Client: The target is a type II toxin-antitoxin system RelE/ParE family toxin.

Target sequence: MNQITFTRRALRDIKKLSLESQHRTELTIDALFDDVRAGDSLHGKWEGYWKLRAGDYRIIYLIKDESHVEIQYVRHRRKAYQRR

Starting nanobody, numbered sequentially: EVQLVESGGGLVQPGGSLRLSCAASGVSSLADAMGWFRQAPGKGREFVATHEDYLGDGRTNYADSVKGRFTISRDNAGNSVYLQMNSLRAEDTAVYYCLFASYSLYRGSVKYQYWGQGTQVTVSS

Consultant: Nothing here has been made or tested; structures and binding effects alike are predictions.

Client: Would you label S28->W + Y54->F + D57->S a gain, a loss or neutral?

Consultant: A predicted loss. In the starting binder, CDR1's S28 hydrogen-bonds to the backbone of target I4. In CDR2, D57 salt-bridges target K15 and Y54 grazes target Q22. The variant has no reliable pose, perhaps because both polar links are disrupted.

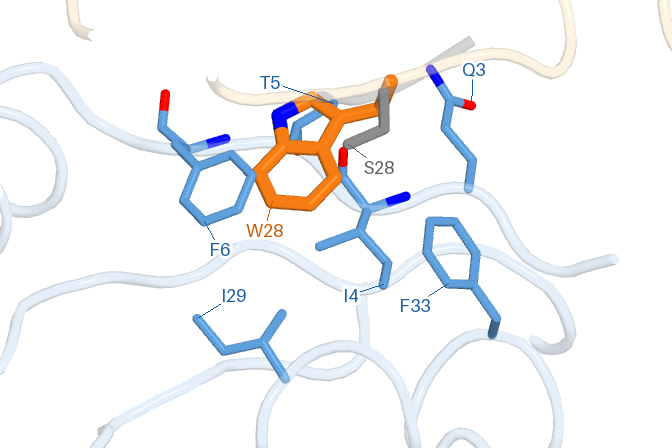
S28->W overlaid on the earlier pose near target I4 and F6, with the old side chain gray, the new orange and target residues blue. The close-ups each come from a single predicted structure, whose polar contacts are dashed; the text follows the consensus of the predictions, so the two can differ.

Client: Should S104->T + L105->E + Y106->I, in CDR3, be avoided?

Consultant: Yes, predicted binding drops. Binder S104 brushes target E26, L105 rests against it with a backbone hydrogen bond, and Y106 leans on target H23. No convincing pose remains; the new glutamate may repel E26.

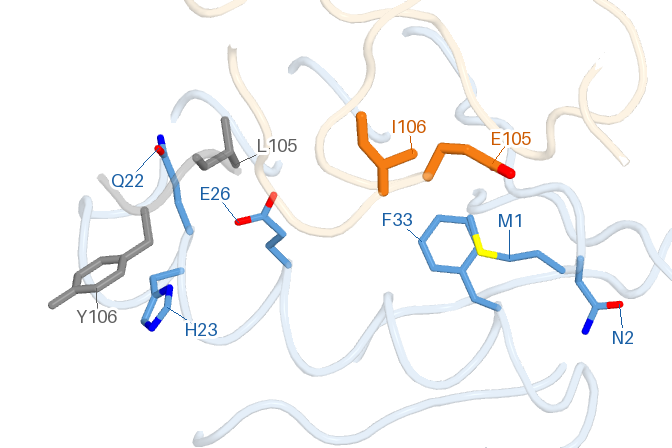
L105->E and Y106->I overlaid near target H23 and E26.

Client: How does L55->F look for binding?

Consultant: Poor; computed binding deteriorates. This CDR2 leucine lies against K15 on a target helix. Phenylalanine yields no dependable pose, so the ring may fit badly there.

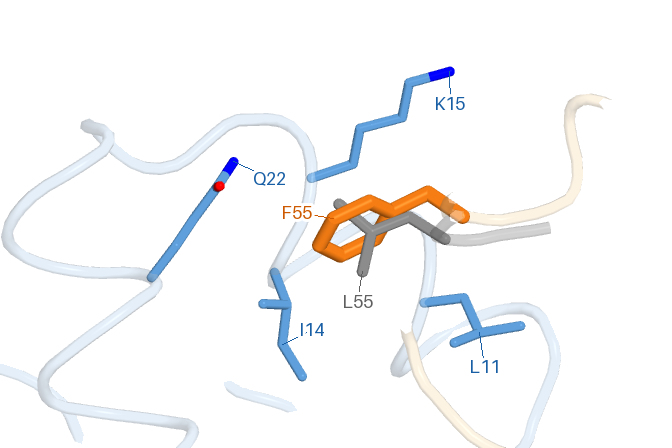
L55->F beside target I14 and K15.

Client: Does L105->W + Y106->G hold the target more tightly?

Consultant: Seemingly not; its modelled grip loosens. The pair replaces the CDR3 side chains touching target E26 and H23, and with the pose uncertain, contacts cannot explain why.

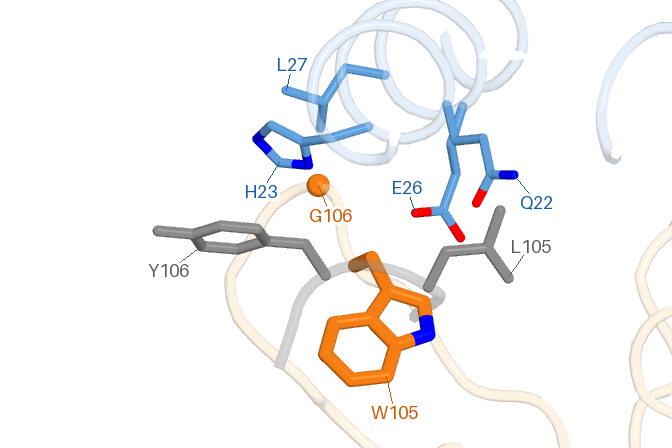
L105->W and Y106->G overlaid near target H23 and E26.

Client: Is S28->T + L55->W + L105->N a gain-of-affinity change?

Consultant: No, it reduces predicted affinity and leaves no credible pose. Contacts with target I4, K15 and E26 are all at stake, though another ring at binder position 55 is a suspect.

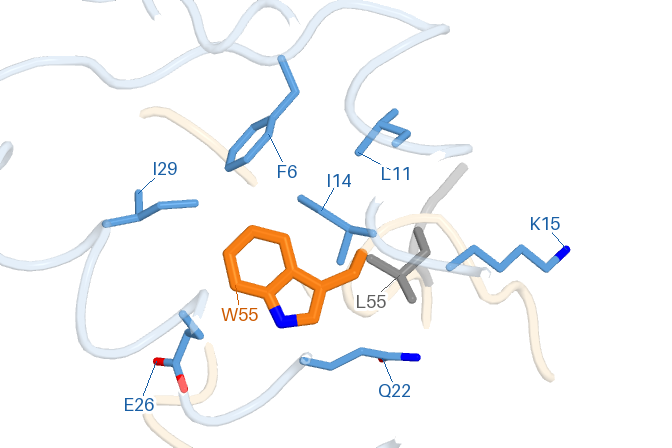
L55->W near target I14 and K15.

Client: Gain, loss or neutral for Y112->P?

Consultant: A computed loss, with the pose unresolved. This CDR3 tyrosine touches target M1. Proline removes the ring and constrains the backbone, and either could matter.

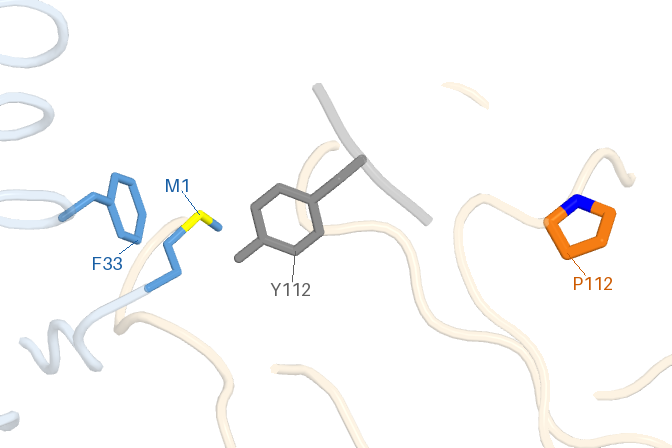
Y112->P overlaid near target M1 and F33.

Client: Should I avoid G26->W + Y106->G?

Consultant: No, it boosts predicted binding and becomes the current lead. In CDR1, G26 only skims target Q3, whereas W26 settles against target M1, which binder Y112 releases. G106 gives up the tyrosine's contact with target H23 and just brushes L19 and Q22.

The binder's R107 now covers H23, while its Y54 hydrogen-bonds to Q22 and L105 rests against Q22. Removing a ring may let the loops reseat, but neither substitution is isolated, and Y106->G also appeared in a losing pair.

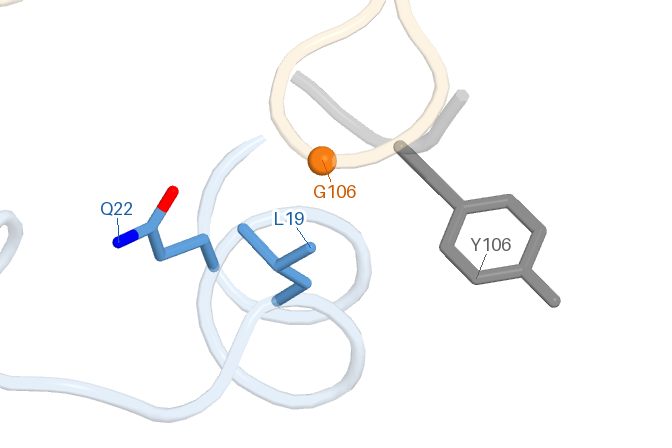
Y106->G near target L19 and Q22, with the old binder laid onto the new pose.

Client: How does S104->R look in the next step?

Consultant: Promising: predicted binding improves, and it joins the current lead. Serine hardly reaches target H23 and E26, while arginine forms salt bridges with E26 and D30. A long, positive side chain apparently suits this acidic helix face.

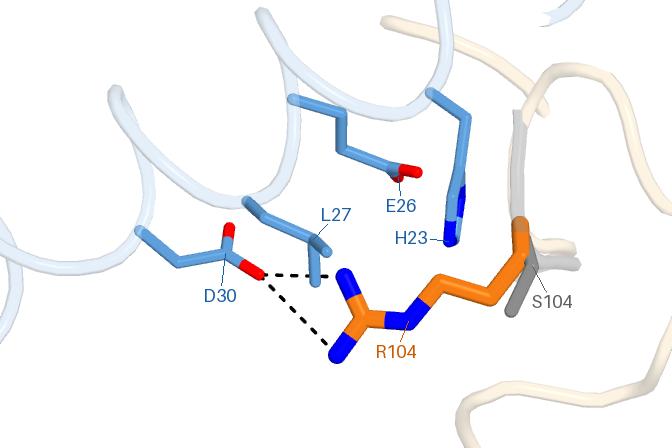
S104->R beside target E26 and D30.

Client: Does Y54->W + L55->I + R104->N grip more tightly?

Consultant: Seemingly not; the modelled grip loosens sharply, without a trustworthy pose. The binder gives up the hydroxyl suited to target Q22 and the charge facing E26 and D30, and reshapes the leucine against I14 and K15. Any could contribute.

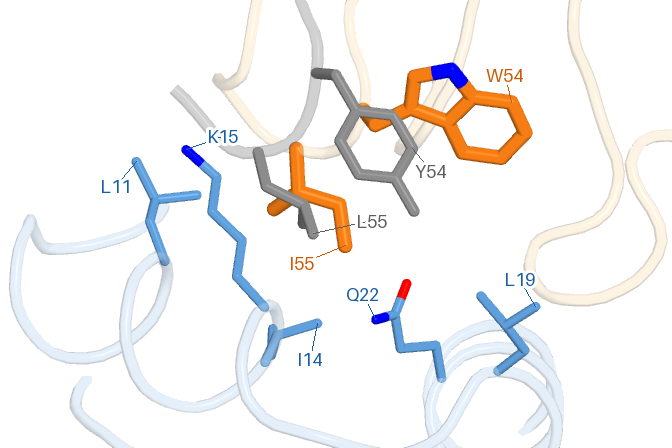
Y54->W and L55->I near target I14, K15 and Q22.

Client: Does R104->Y + L105->H + G106->S gain affinity?

Consultant: No, predicted affinity falls steeply and no clear pose emerges. Binder R104's salt bridges cannot survive, and a more polar residue replaces L105 against target Q22 and E26. G106's contacts were only faint.

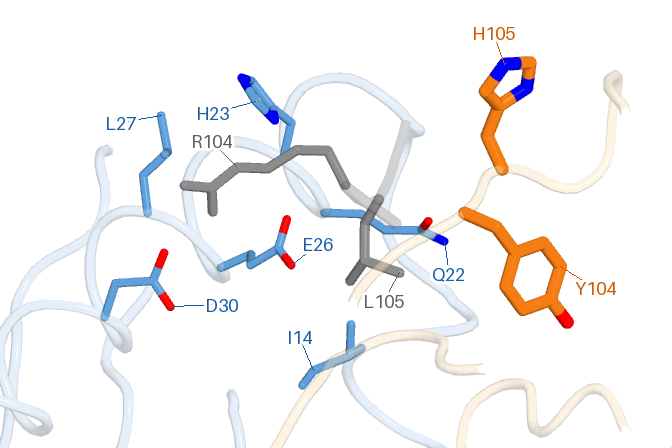
R104->Y and L105->H overlaid near target Q22, E26 and D30.

Client: How would you label S29->Y + G56->Y + G106->I?

Consultant: A large predicted loss. Binder S29 has no lasting contact, G56 grazes target L11, and G106 grazes L19 and Q22. The variant finds no settled pose; the added bulk may crowd the interface or block turns that glycine permits.

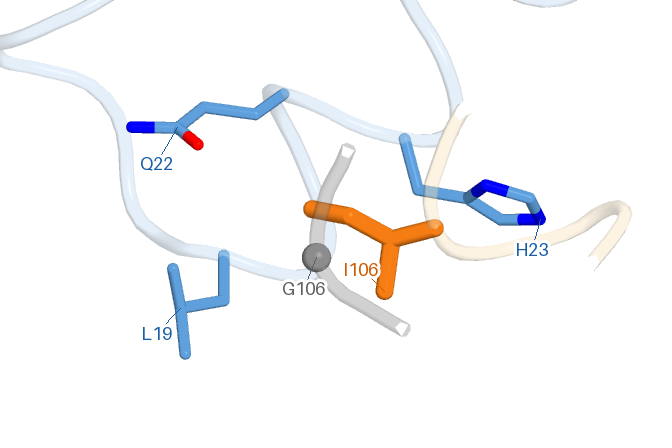
G106->I overlaid near target L19 and Q22.

Client: Should L30->P + Y54->H + K111->R be avoided?

Consultant: Yes, computed binding drops heavily. CDR1's L30 nestles against target F6, I14 and E26, Y54 bonds to Q22, and CDR3's K111 salt-bridges E26 and D30. Arginine keeps the charge, but without a reliable pose I cannot assign blame.

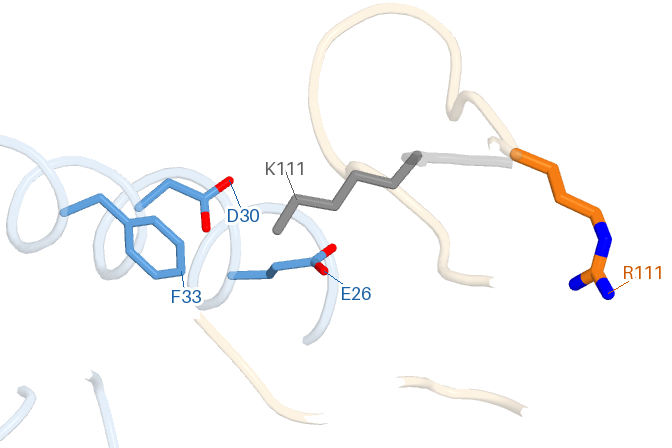
K111->R overlaid near target E26 and D30.

Client: How does L30->A + D57->N + G106->I look?

Consultant: Very poor; predicted binding collapses and the pose is doubtful. Alanine offers target F6 and I14 less hydrophobic surface, asparagine lacks the charge for K15, and isoleucine may crowd L19 and Q22.

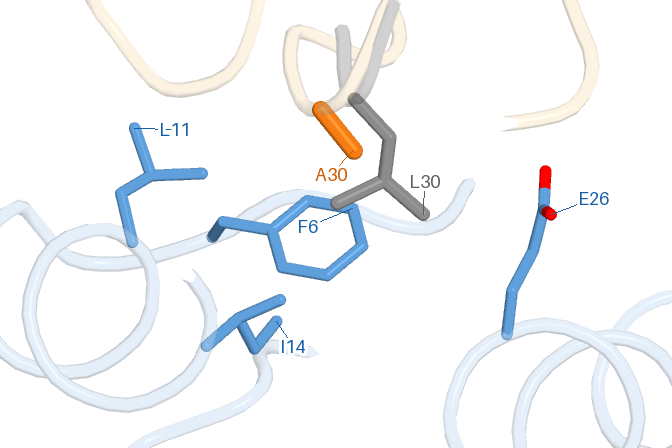
L30->A near target F6 and I14.

Client: Does L30->T + R104->Q + R107->L hold on more tightly?

Consultant: Seemingly not; its modelled hold is far weaker, with no firm pose. The binder loses R104's charge at target E26 and D30 and R107's salt bridge to E20, while gaining a hydroxyl near F6. Lost charge pairing is a plausible cause.

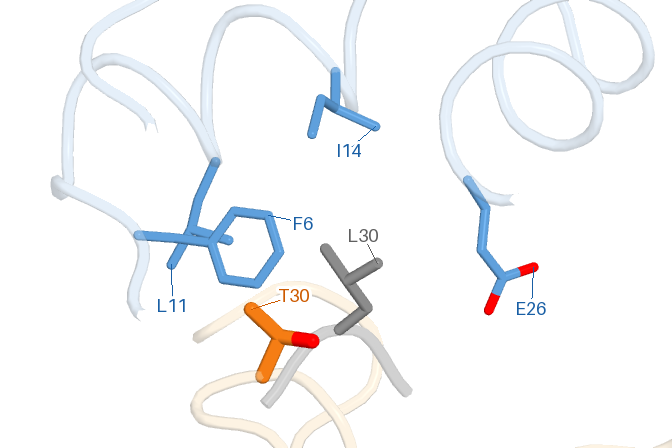
L30->T overlaid near target F6 and I14.

Client: Is L55->Y a gain-of-affinity substitution?

Consultant: No, it greatly reduces predicted affinity and yields no convincing pose. As with phenylalanine, the space leucine fills against target I14 and K15 seems unsuited to a ring.

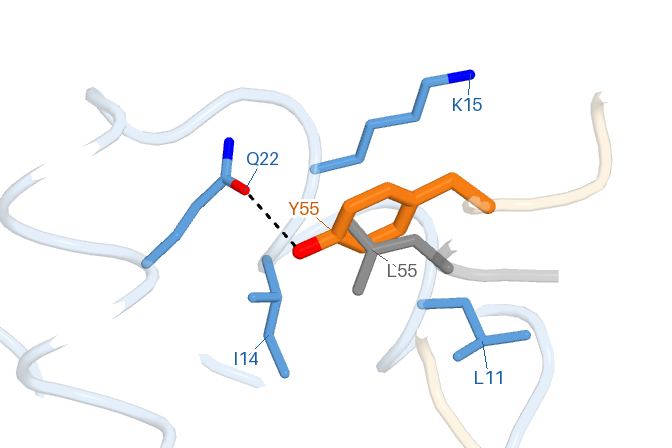
L55->Y beside target I14 and K15.

Client: Gain, loss or neutral for Y54->W + G56->I + R104->N?

Consultant: A large computed loss, with the pose undetermined. The binder again forfeits the hydroxyl for target Q22 and the charge for E26 and D30, this time adding bulk near L11. Their separate effects are unknown.

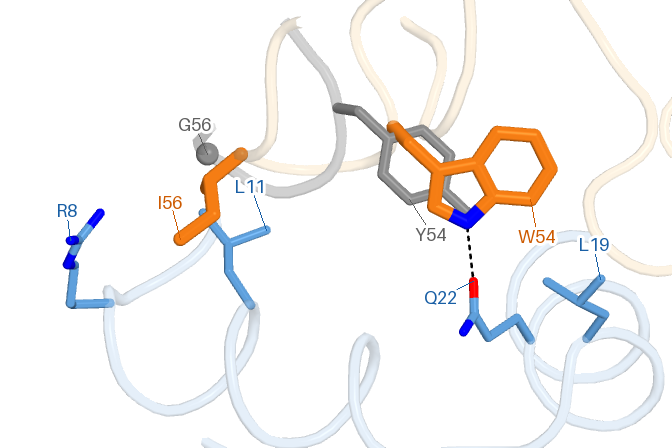
Y54->W and G56->I near target L11 and Q22.

Client: Should L30->P + D32->N + L105->W be avoided?

Consultant: No, it boosts predicted binding and becomes the current lead. Binder L105 touched target Q22 and E26; W105 adds F6, I14, T25 and I29, keeping the backbone hydrogen bonds to H23 and E26. Binder P30 retains F6 and trades I14 and E26 for L11. Position 32, in CDR1, makes no steady contact either way.

Binder D57 also settles against target K15, while R104 loses its bridge to D30. Proline may make room for tryptophan in the hydrophobic patch. That would fit each appearing in a losing variant without the other, but remains an inference.

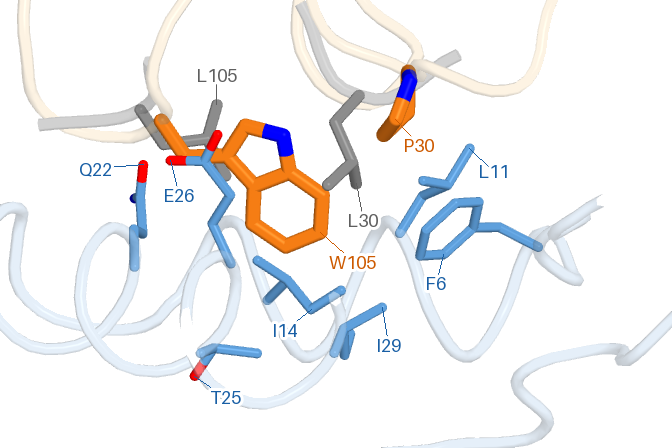
L30->P and L105->W among target F6, L11, I14 and I29.

Client: How does R104->D + W105->L look?

Consultant: Very poor; computed binding deteriorates sharply. Binder D104 touches target H23 as arginine did, but puts negative charge near E26. L105 keeps the backbone bonds yet loses target F6, I14, T25 and I29. The binder's P30 also leaves L11, and D57 lies less snugly against K15. Repulsion and lost packing probably both contribute.

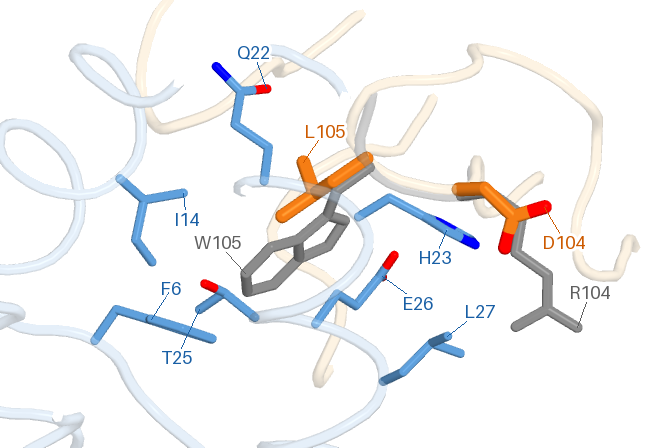
R104->D and W105->L near target F6, I14, H23 and E26.

Client: Which design is best overall?

Consultant: The one carrying G26->W + L30->P + D32->N + S104->R + L105->W + Y106->G. It has a confident modelled interface and is predicted to bind far better than the start.

Final sequence: EVQLVESGGGLVQPGGSLRLSCAASWVSSPANAMGWFRQAPGKGREFVATHEDYLGDGRTNYADSVKGRFTISRDNAGNSVYLQMNSLRAEDTAVYYCLFASYRWGRGSVKYQYWGQGTQVTVSS

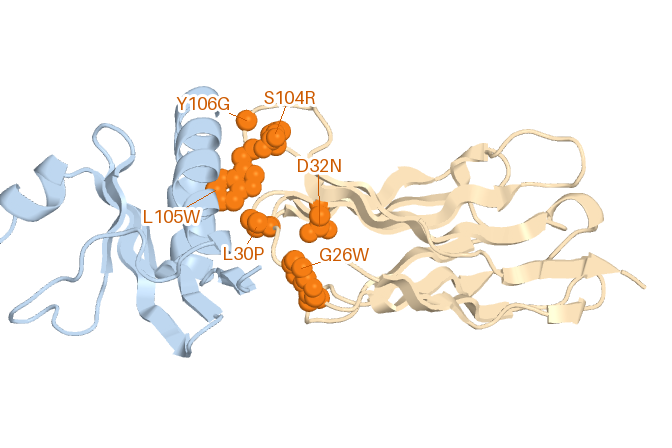
The final complex, with the target pale blue, the binder pale orange and changed side chains as orange spheres.

Client: What does this target want from a binder?

Consultant: The predictions favor a large aromatic at binder position 105, covering target F6, I14 and I29, alongside compact P30 against F6 and L11. Around that core they favor complementary charges: binder K111 for target E26 and D30, R107 for E20, and D57 for K15. Arginine suits binder position 104, though it ends up mainly against target H23. Binder S28 and Y54 supply hydrogen bonds to target I4's backbone and Q22, and L55 fits against I14 and K15.

They disfavor rings at binder position 55 and proline at 112. Less certainly, since these came in combinations, they disfavor acids facing target E26, removing the CDR3 arginines, and bulk in place of binder G56 or G106.